# Shaping a nanobody for a cyanobacterial nucleotidyltransferase domain

Our target is a polymerase beta nucleotidyltransferase domain-containing protein from Cyanophyceae. The site combines strands with neighboring helices and loops, setting hydrophobic side chains beside polar and charged ones.

Here is the target: MAFSTHLLDARLARERKQNEQTRQQLLQETLDWLTANAQRYGISSGYLFGSVIEPNRFTQRSDVDLAVETHKTGNICGLMGALSAHLCRDVDCVPLDQCHFAAKIRDIGLIWTAKD

And here is our starting binder, a 125-residue nanobody: EVQLLESGGGEVQPGGSLRLSCAASGFTFSRALMSWYRQAPGKQREWVSTILSTGRTDYAESVKGRFTISRDNAKNTLYLQMSSLRAEDTAVYYCAKALNDGGAVFLNDPEGFYWGQGTLVTVKP

Predicted structure:
């Protein structure tokens, strides 16, 4: 059974590498989309957080976690739905001013800004 | 070449005010994410405030309501208006420009910024 353990280790290593490549691709796609499109929803800036910004922590089951700086007129649900459709992946989007972890998100998150 | 030159530091009494300036050159200032950081003796550099190219501002909790970050894009200058100063505000203050114009950055990653030389603020006991 020793050779079975070696094959399992090799499979797990390939899976981790694939997951990390997916993370990097999704991160860039998310930033590109937000930069180009977030203004259409009344949202001009925010943070990415969670496993999508953490090397080697993103898996096939991971969501894209997003906090947005919004005013009363920002369409968070519209942005979340459109981005989720674009990425073909679940997006969790929270308003930063209603988040009990906002200070932590500002500390460790990846800040982004939409184009004018 | 990105250049950031801070000025306006000095000694001040508790409860006093100072205005820091950062003269910037070598990049399109109006498109840059700009920040202030500070480093007290024996401590790590900590984030103070950020102003985005959109004009949106954010502050560390310890300075919120007392400090105001602003920018003058015509003069390529970043400001930090400090009021109600306390002894714990004593530090070297650094002007910082995010590496990527309009790009994403981690506020807690010093490798994501260009740094000025700093200006010392001393709040007397």
């Amino acid at each position: 059974m020793a050779f079975s353990t070696h094959l399992l280790d090799a499979r797990l290593a390939r899976e981790r590498k694939q997951n990390e490549q997916t993370r990097q691709q999704l991160l860039q796609e998310t930033l590109d989309w937000l930069t180009a499109n977030a203004q259409r929803y009344g949202i001009s800036s925010g943070y990415l957080f969670g496993s999508v910004i953490e090397p080697n922590r993103f898996t096939q089951r991971s969501d894209v976690d997003l906090a947005v700086e919004t005013h009363k007129t920002g369409n968070i649900c519209g942005l979340m739905g459109a981005l989720s459709a674009h990425l073909c992946r679940d997006v969790d989007c929270v308003p930063l001013d209603q988040c009990h972890f906002a200070a932590k998100i500002r500390d460790i998150g990846l800040i982004w800004t939409a184009k004018d | 070449e990105v250049q950031l030159l801070e000025s306006g530091g000095g000694e001040v009494q508790p409860g006093g005010s100072l205005r820091l300036s950062c003269a910037a050159s070598g990049f399109t200032f109006s498109r840059a994410l700009m920040s202030w950081y500070r480093q007290a003796p024996g401590k790590q550099r900590e984030w103070v405030s950020t102003i985005l190219s959109t004009g949106r501002t954010d502050y560390a909790e310890s300075v919120k309501g007392r400090f105001t970050i602003s920018r003058d894009n015509a003069k390529n200058t970043l400001y930090l208006q400090m009021s109600s100063l306390r002894a714990e505000d004593t530090a070297v203050y650094y002007c910082a420009k995010a590496l990527n114009d309009g790009g994403a950055v981690f506020l807690n990653d010093p490798e994501g910024f260009y740094w000025g030389q700093g200006t010392l603020v001393t709040v007397k006991p």

Numbering runs sequentially along each chain, not by an antibody scheme. The structures, and the effect of every mutation, are computed predictions rather than measurements.

At the outset, the binder's CDR3 lies along the target strand carrying L110 and I111. Binder L33 in CDR1 and L52 in CDR2 also meet target I111, while binder R56 and D58 form salt bridges with target E69 and R106, respectively. Each candidate is built on the current lead, our best design so far, and judged against it.

## CDR2 and CDR3 along the target strand

Carrying S53D, the nanobody is predicted to bind more weakly than the starting design. This CDR2 serine only grazes target T113. Aspartate brings a negative charge and leaves the binder without a reliable placement, though so faint a contact hardly explains why.

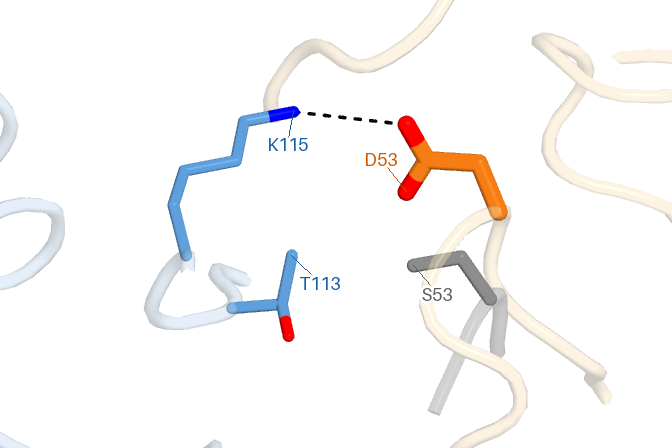
S53D is shown with the old side chain in gray, the new one in orange, and target T113 and K115 in blue. These views use one predicted model apiece and draw its polar contacts as dashes; only those that persist from model to model count as bonds in the text.

The predicted outcome of F106W is a loss of binding. The CDR3 phenylalanine rests against target I53, G109 and L110. With tryptophan, the binding geometry becomes uncertain, perhaps because its rigid double ring fits this spot poorly.

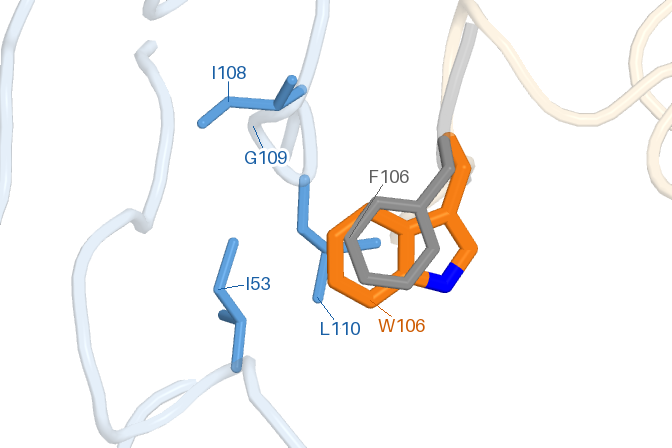
F106W appears with target I53, I108, G109 and L110.

A quick look at S53E: it seems to hurt predicted binding. We trade serine's light touch on target T113 for a longer acid, and again no dependable complex emerges. Neither acid suits this position, so the starting design remains the current lead.

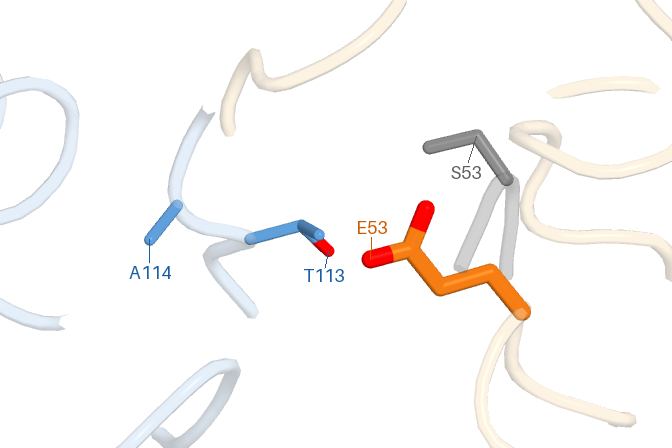
S53E is drawn beside target T113 and A114.

The affinity expected from G102Y exceeds that of the current lead. Glycine in CDR3 merely brushes target T113, whereas tyrosine lies against K115 in a target loop. An aromatic ring can cover the hydrocarbon part of a lysine, which plausibly accounts for the gain. We carry G102Y forward.

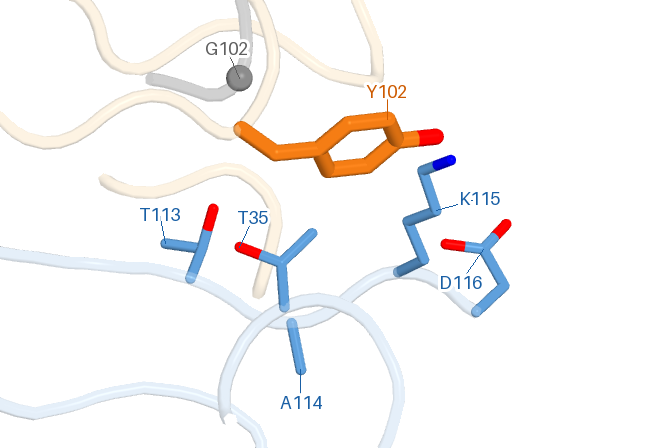
G102Y is shown with target T35, T113 and K115.

With V105Y, the nanobody is predicted to be a far weaker binder. The CDR3 valine sits against target I111, and their backbones share a hydrogen bond. Tyrosine leaves the arrangement in doubt; there may be little room for a large ring where the two chains run so close.

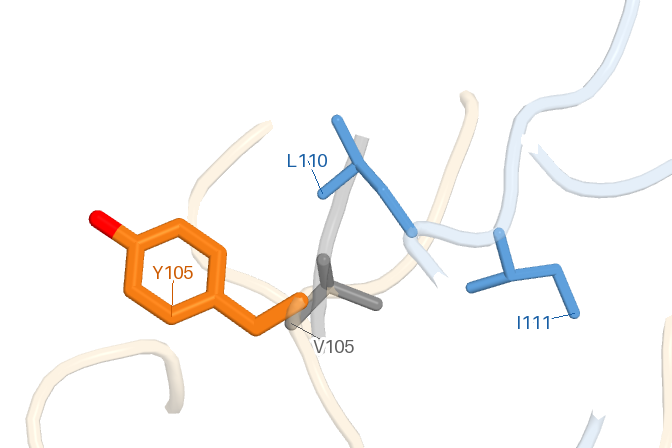
V105Y is laid onto the earlier design's pose beside target L110 and I111.

For N108D, the computed outcome is a loss of binding. This CDR3 asparagine skims D107 and I108 in a target helix. The variant cannot be placed with confidence, but a reasonable guess is that the new aspartate and target D107 repel each other.

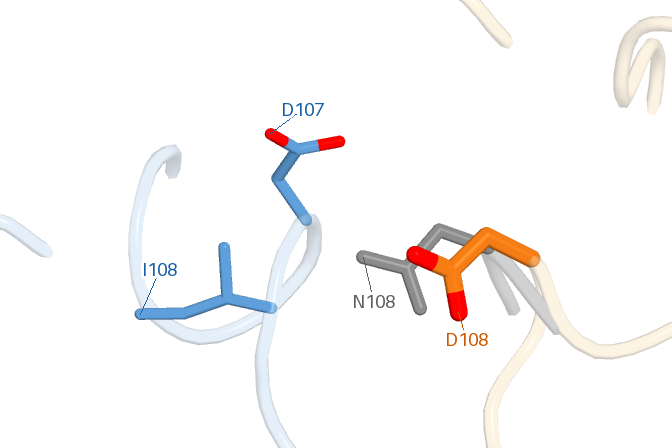
N108D appears alongside target D107 and I108.

## The hydrophobic patch and its polar rim

Now L33V+R56Y+N108R: this set seems to hurt predicted binding badly. It shortens the CDR1 leucine on target I111, removes the CDR2 salt bridge to target E69, and puts a long positive side chain near target D107. No trustworthy pose results, and we cannot assign blame among three simultaneous mutations.

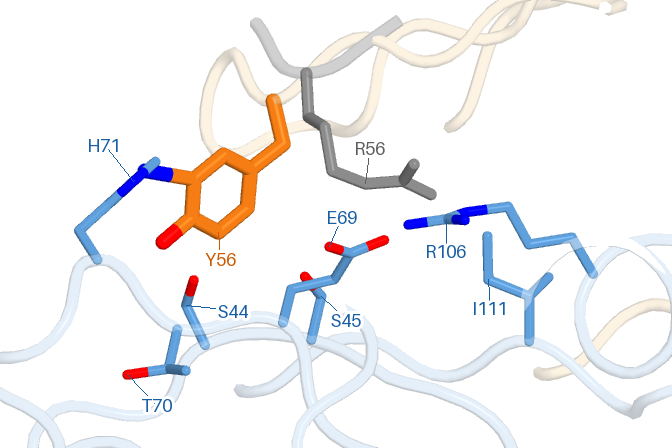
R56Y is shown with target residues including S45, E69 and H71.

The modelled affinity with F106R far exceeds that of the current lead. Phenylalanine offers only nonpolar contact with target I53, G109 and L110. Arginine keeps the contact with L110 and adds a hydrogen bond to the backbone of target I108, so its flexible stem and polar tip probably serve both kinds of surface. Elsewhere, binder Y102 gains packing and a backbone hydrogen bond with target T113, while binder D58 stops packing against the target's own R106. F106R joins G102Y in the current lead.

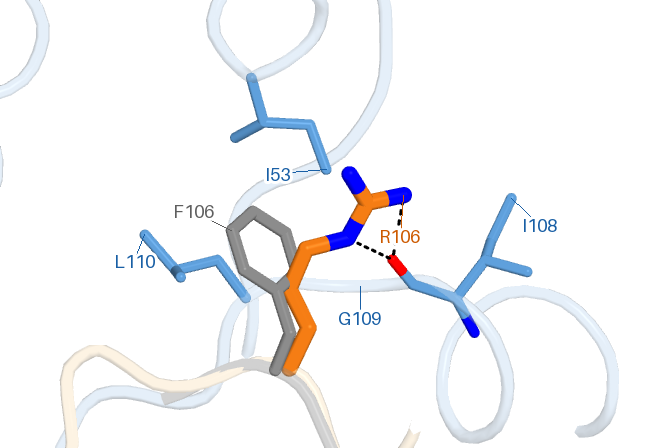
F106R is drawn among target I53, I108, G109 and L110.

## CDR2 facing target S45, E69 and T113

Carrying L52S, the nanobody is expected to bind much more weakly. In the current lead, this leucine makes only glancing contact with target S45, I111 and T113, yet with serine no clear binding mode appears. Those contacts do not explain so large a loss.

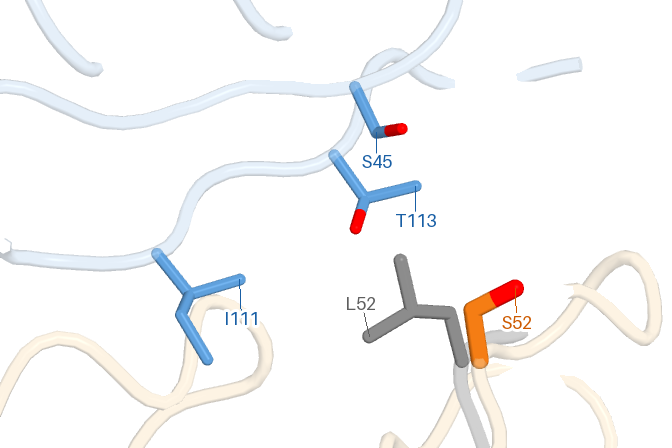
L52S is overlaid on the earlier design's pose near target S45, I111 and T113.

The outcome of L52T+T54S+N108R is a large predicted loss of binding. Binder T52 and S54 remain loosely engaged near target T113, giving up faint contacts with target S45 and S44, respectively. Binder R108 forms a salt bridge with target D107, and new hydrogen bonds link binder R56 to target S45 and binder R106 to the backbone of target I53. Notice that attractive new contacts need not add up to a better design.

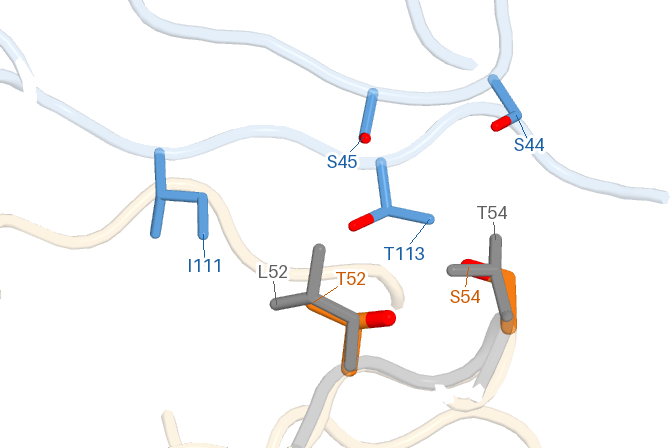
L52T and T54S appear with target S44, S45, I111 and T113.

Take L52T alone: it seems to hurt computed binding severely. Threonine settles against target T113, which leucine only grazes, and binder N108 gains a hydrogen bond to the backbone of target D107. The cause is not evident, but this mutation is costly even without the other two.

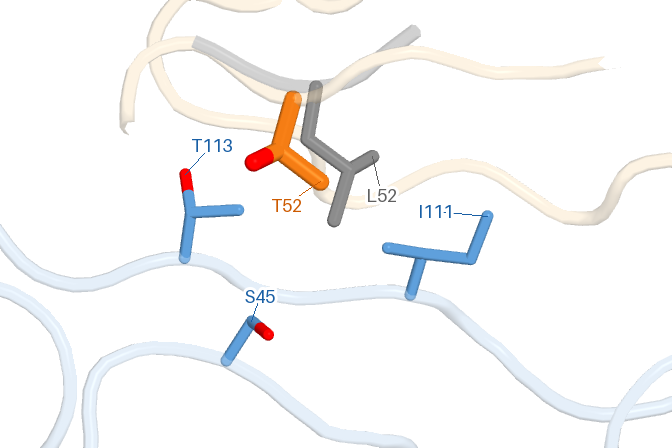
L52T is shown near target S45, I111 and T113.

The predicted affinity with T54S+R56F+N108R trails far behind the current lead's. Binder S54 just reaches target D116, F56 lies against target E69 and H71, and R108 again pairs with target D107. Binder R106 moves its hydrogen bond from the backbone of target I108 to that of I53. Any of these shifts could contribute.

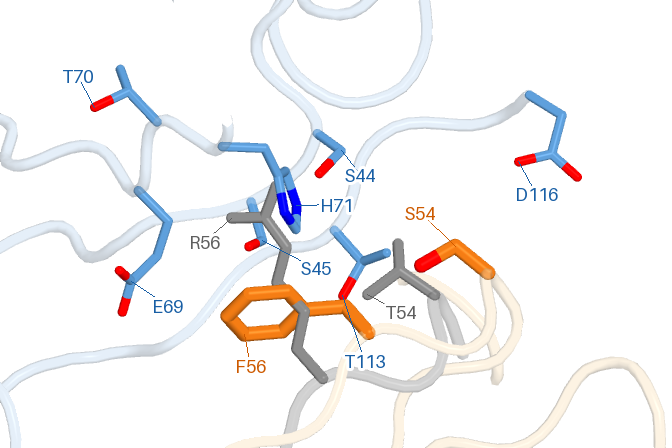
R56F and T54S are drawn with target S44, E69, H71 and D116.

With R56F alone, the nanobody is modelled as a far weaker binder. Phenylalanine leans on target E69 as arginine does, but cannot complement its charge. Binder W47 gains contact with target R106, binder T54 with target S44, and binder D58 hydrogen-bonds to target Y47. However, binder L33 leaves target I111, and binder Y102 loses its contact with target T35 and its backbone bond to T113. This suggests a shift toward the CDR2 side at the other loops' expense.

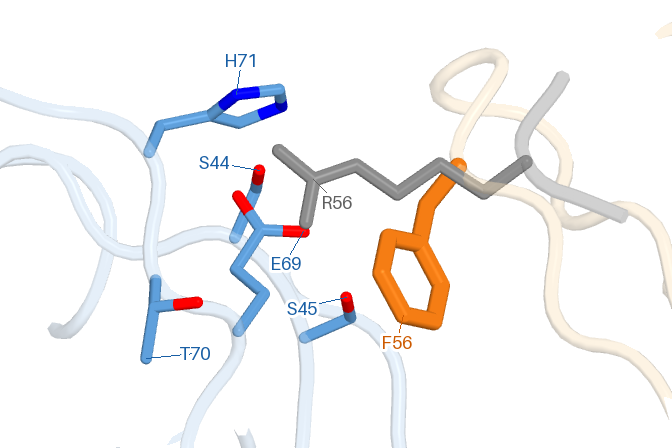
R56F appears beside target S44, S45, E69, T70 and H71.

## Along the target chain from I108 to D116

The expected outcome of R106H is a large loss of binding, with no dependable pose. The binder's arginine lies on target L110 and bonds to the backbone of target I108. Histidine is shorter and mostly uncharged, so it probably cannot do both jobs.

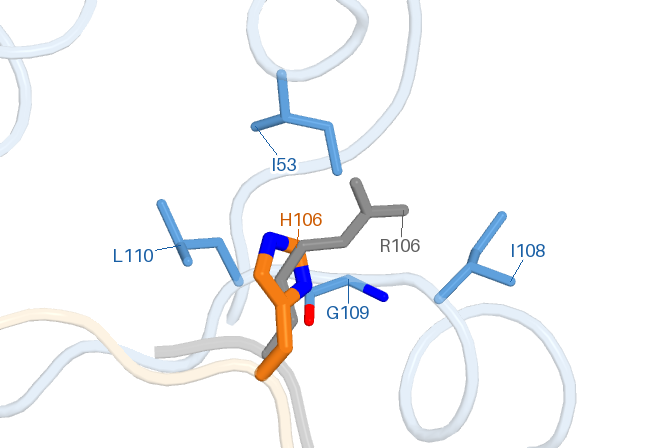
Binder mutation R106H is shown with target I53, I108, G109 and L110.

A quick pass on T54S: it seems to hurt modelled binding greatly. Removing one methyl group from this CDR2 residue ends its light contacts with target S44 and T113. Binder R106 also switches its backbone partner from target I108 to I53, hinting that a tiny change can be felt across the interface.

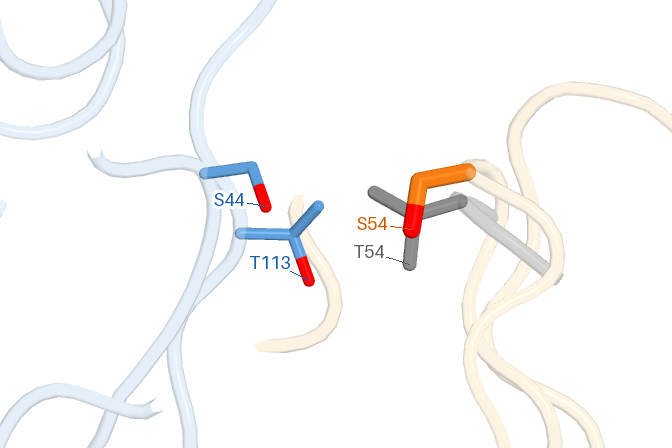
T54S is drawn near target S44 and T113.

The affinity computed for V105I falls far below that of the current lead. Valine holds the backbone hydrogen bond to target I111, and with just one more carbon the binder has no convincing placement. Together with the tyrosine result, this suggests a tight limit on size.

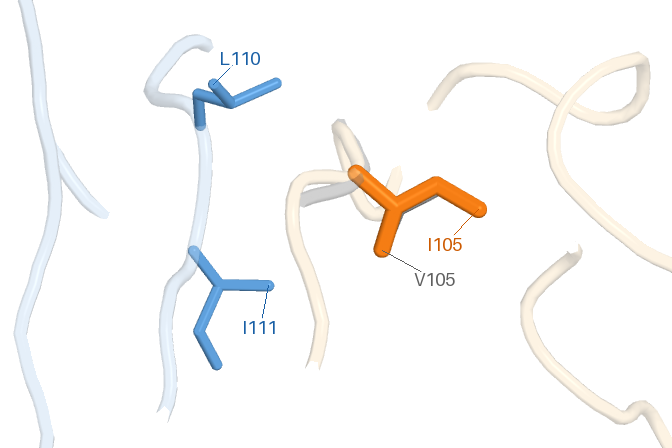
V105I appears next to target L110 and I111.

## CDR2 and the polar edge of the site

Carrying S53R, the nanobody is predicted to bind far more weakly. Where serine brushes target T113, arginine reaches the backbone of target A114 and forms a salt bridge with target D116. Binder L52 closes on target T113, and binder R106 bonds to the backbone of target I53, but binder Y102 loses its packing against T113. That loss may matter, though the contacts offer no full explanation.

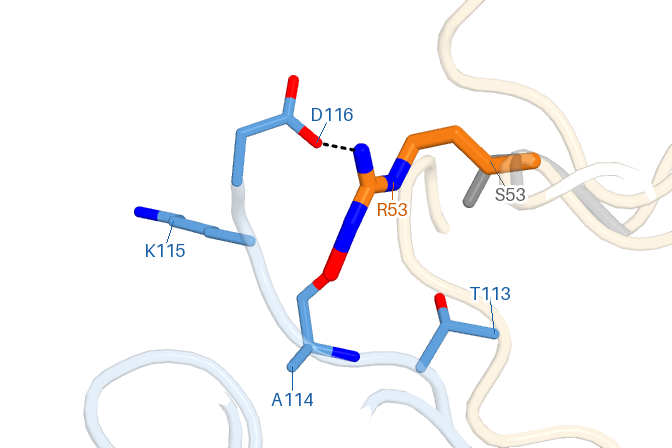
S53R is shown with target T113, A114, K115 and D116.

The predicted outcome of L52T+T54S+R56F is a gain in binding. Binder T52 now hydrogen-bonds to target S45 and rests on T113, binder S54 bonds to target S44 and S45, and binder F56 covers target S45 and E69. Binder W47 and D58 press against target R106, with D58 also bonding to target Y47. In exchange, binder Y102 gives up target T35 and T113.

Remember that each of these mutations alone brings a large predicted loss. A plausible reading is that F56 favors a shifted fit, which pays off when the smaller side chains at binder positions 52 and 54 can hydrogen-bond to the target's serines. We keep all three.

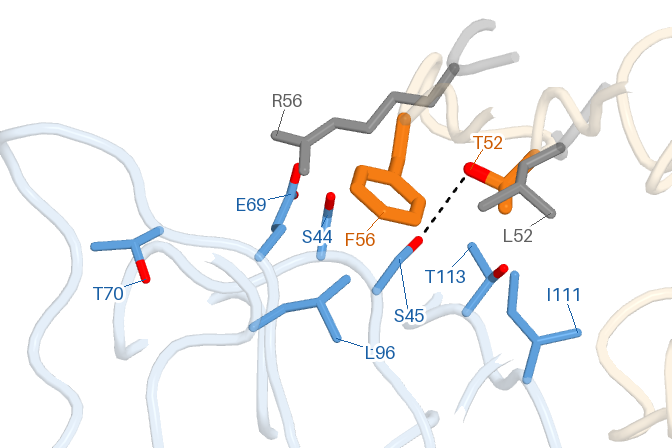
R56F and L52T are drawn with target S44, S45, E69, I111 and T113.

## The whole interface

Our best design overall is L52T+T54S+R56F+G102Y+F106R, with a confidently modelled interface and predicted binding far better than at the start.

Here is its sequence: EVQLLESGGGEVQPGGSLRLSCAASGFTFSRALMSWYRQAPGKQREWVSTITSSGFTDYAESVKGRFTISRDNAKNTLYLQMSSLRAEDTAVYYCAKALNDYGAVRLNDPEGFYWGQGTLVTVKP

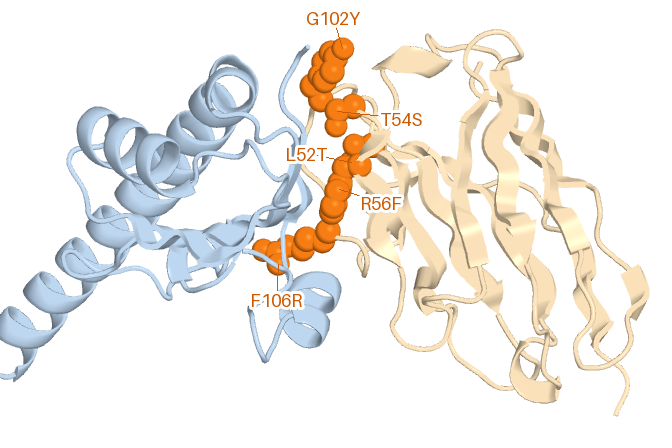
The final complex shows the target in pale blue and the binder in pale orange, with side chains that differ from the start as orange spheres.

So what does this target want? In CDR3, the predictions favor a compact valine at 105, paired backbone to backbone with target I111, and a tyrosine at 102 against target K115. At binder position 106 they favor arginine, which finally lies against target I53 and L110 while bonding to the backbones of I53 and I108. Binder L33, A104 and L107 supply further hydrophobic contact, and neutral N108 bonds to the backbone of target D107.

In CDR2, the predictions favor a matched set: small hydroxyl-bearing T52 and S54 facing target S44 and S45, with aromatic F56 alongside. Binder W47, D58 and E61 surround target R106 with a ring and negative charges, although these positions go untested.

The predictions argue against charged residues at binder position 53, extra bulk at 105, rings in place of arginine at 106, and aspartate at 108. They also warn against trusting a new salt bridge on sight, or taking the CDR2 set piecemeal: its mutations are favored together.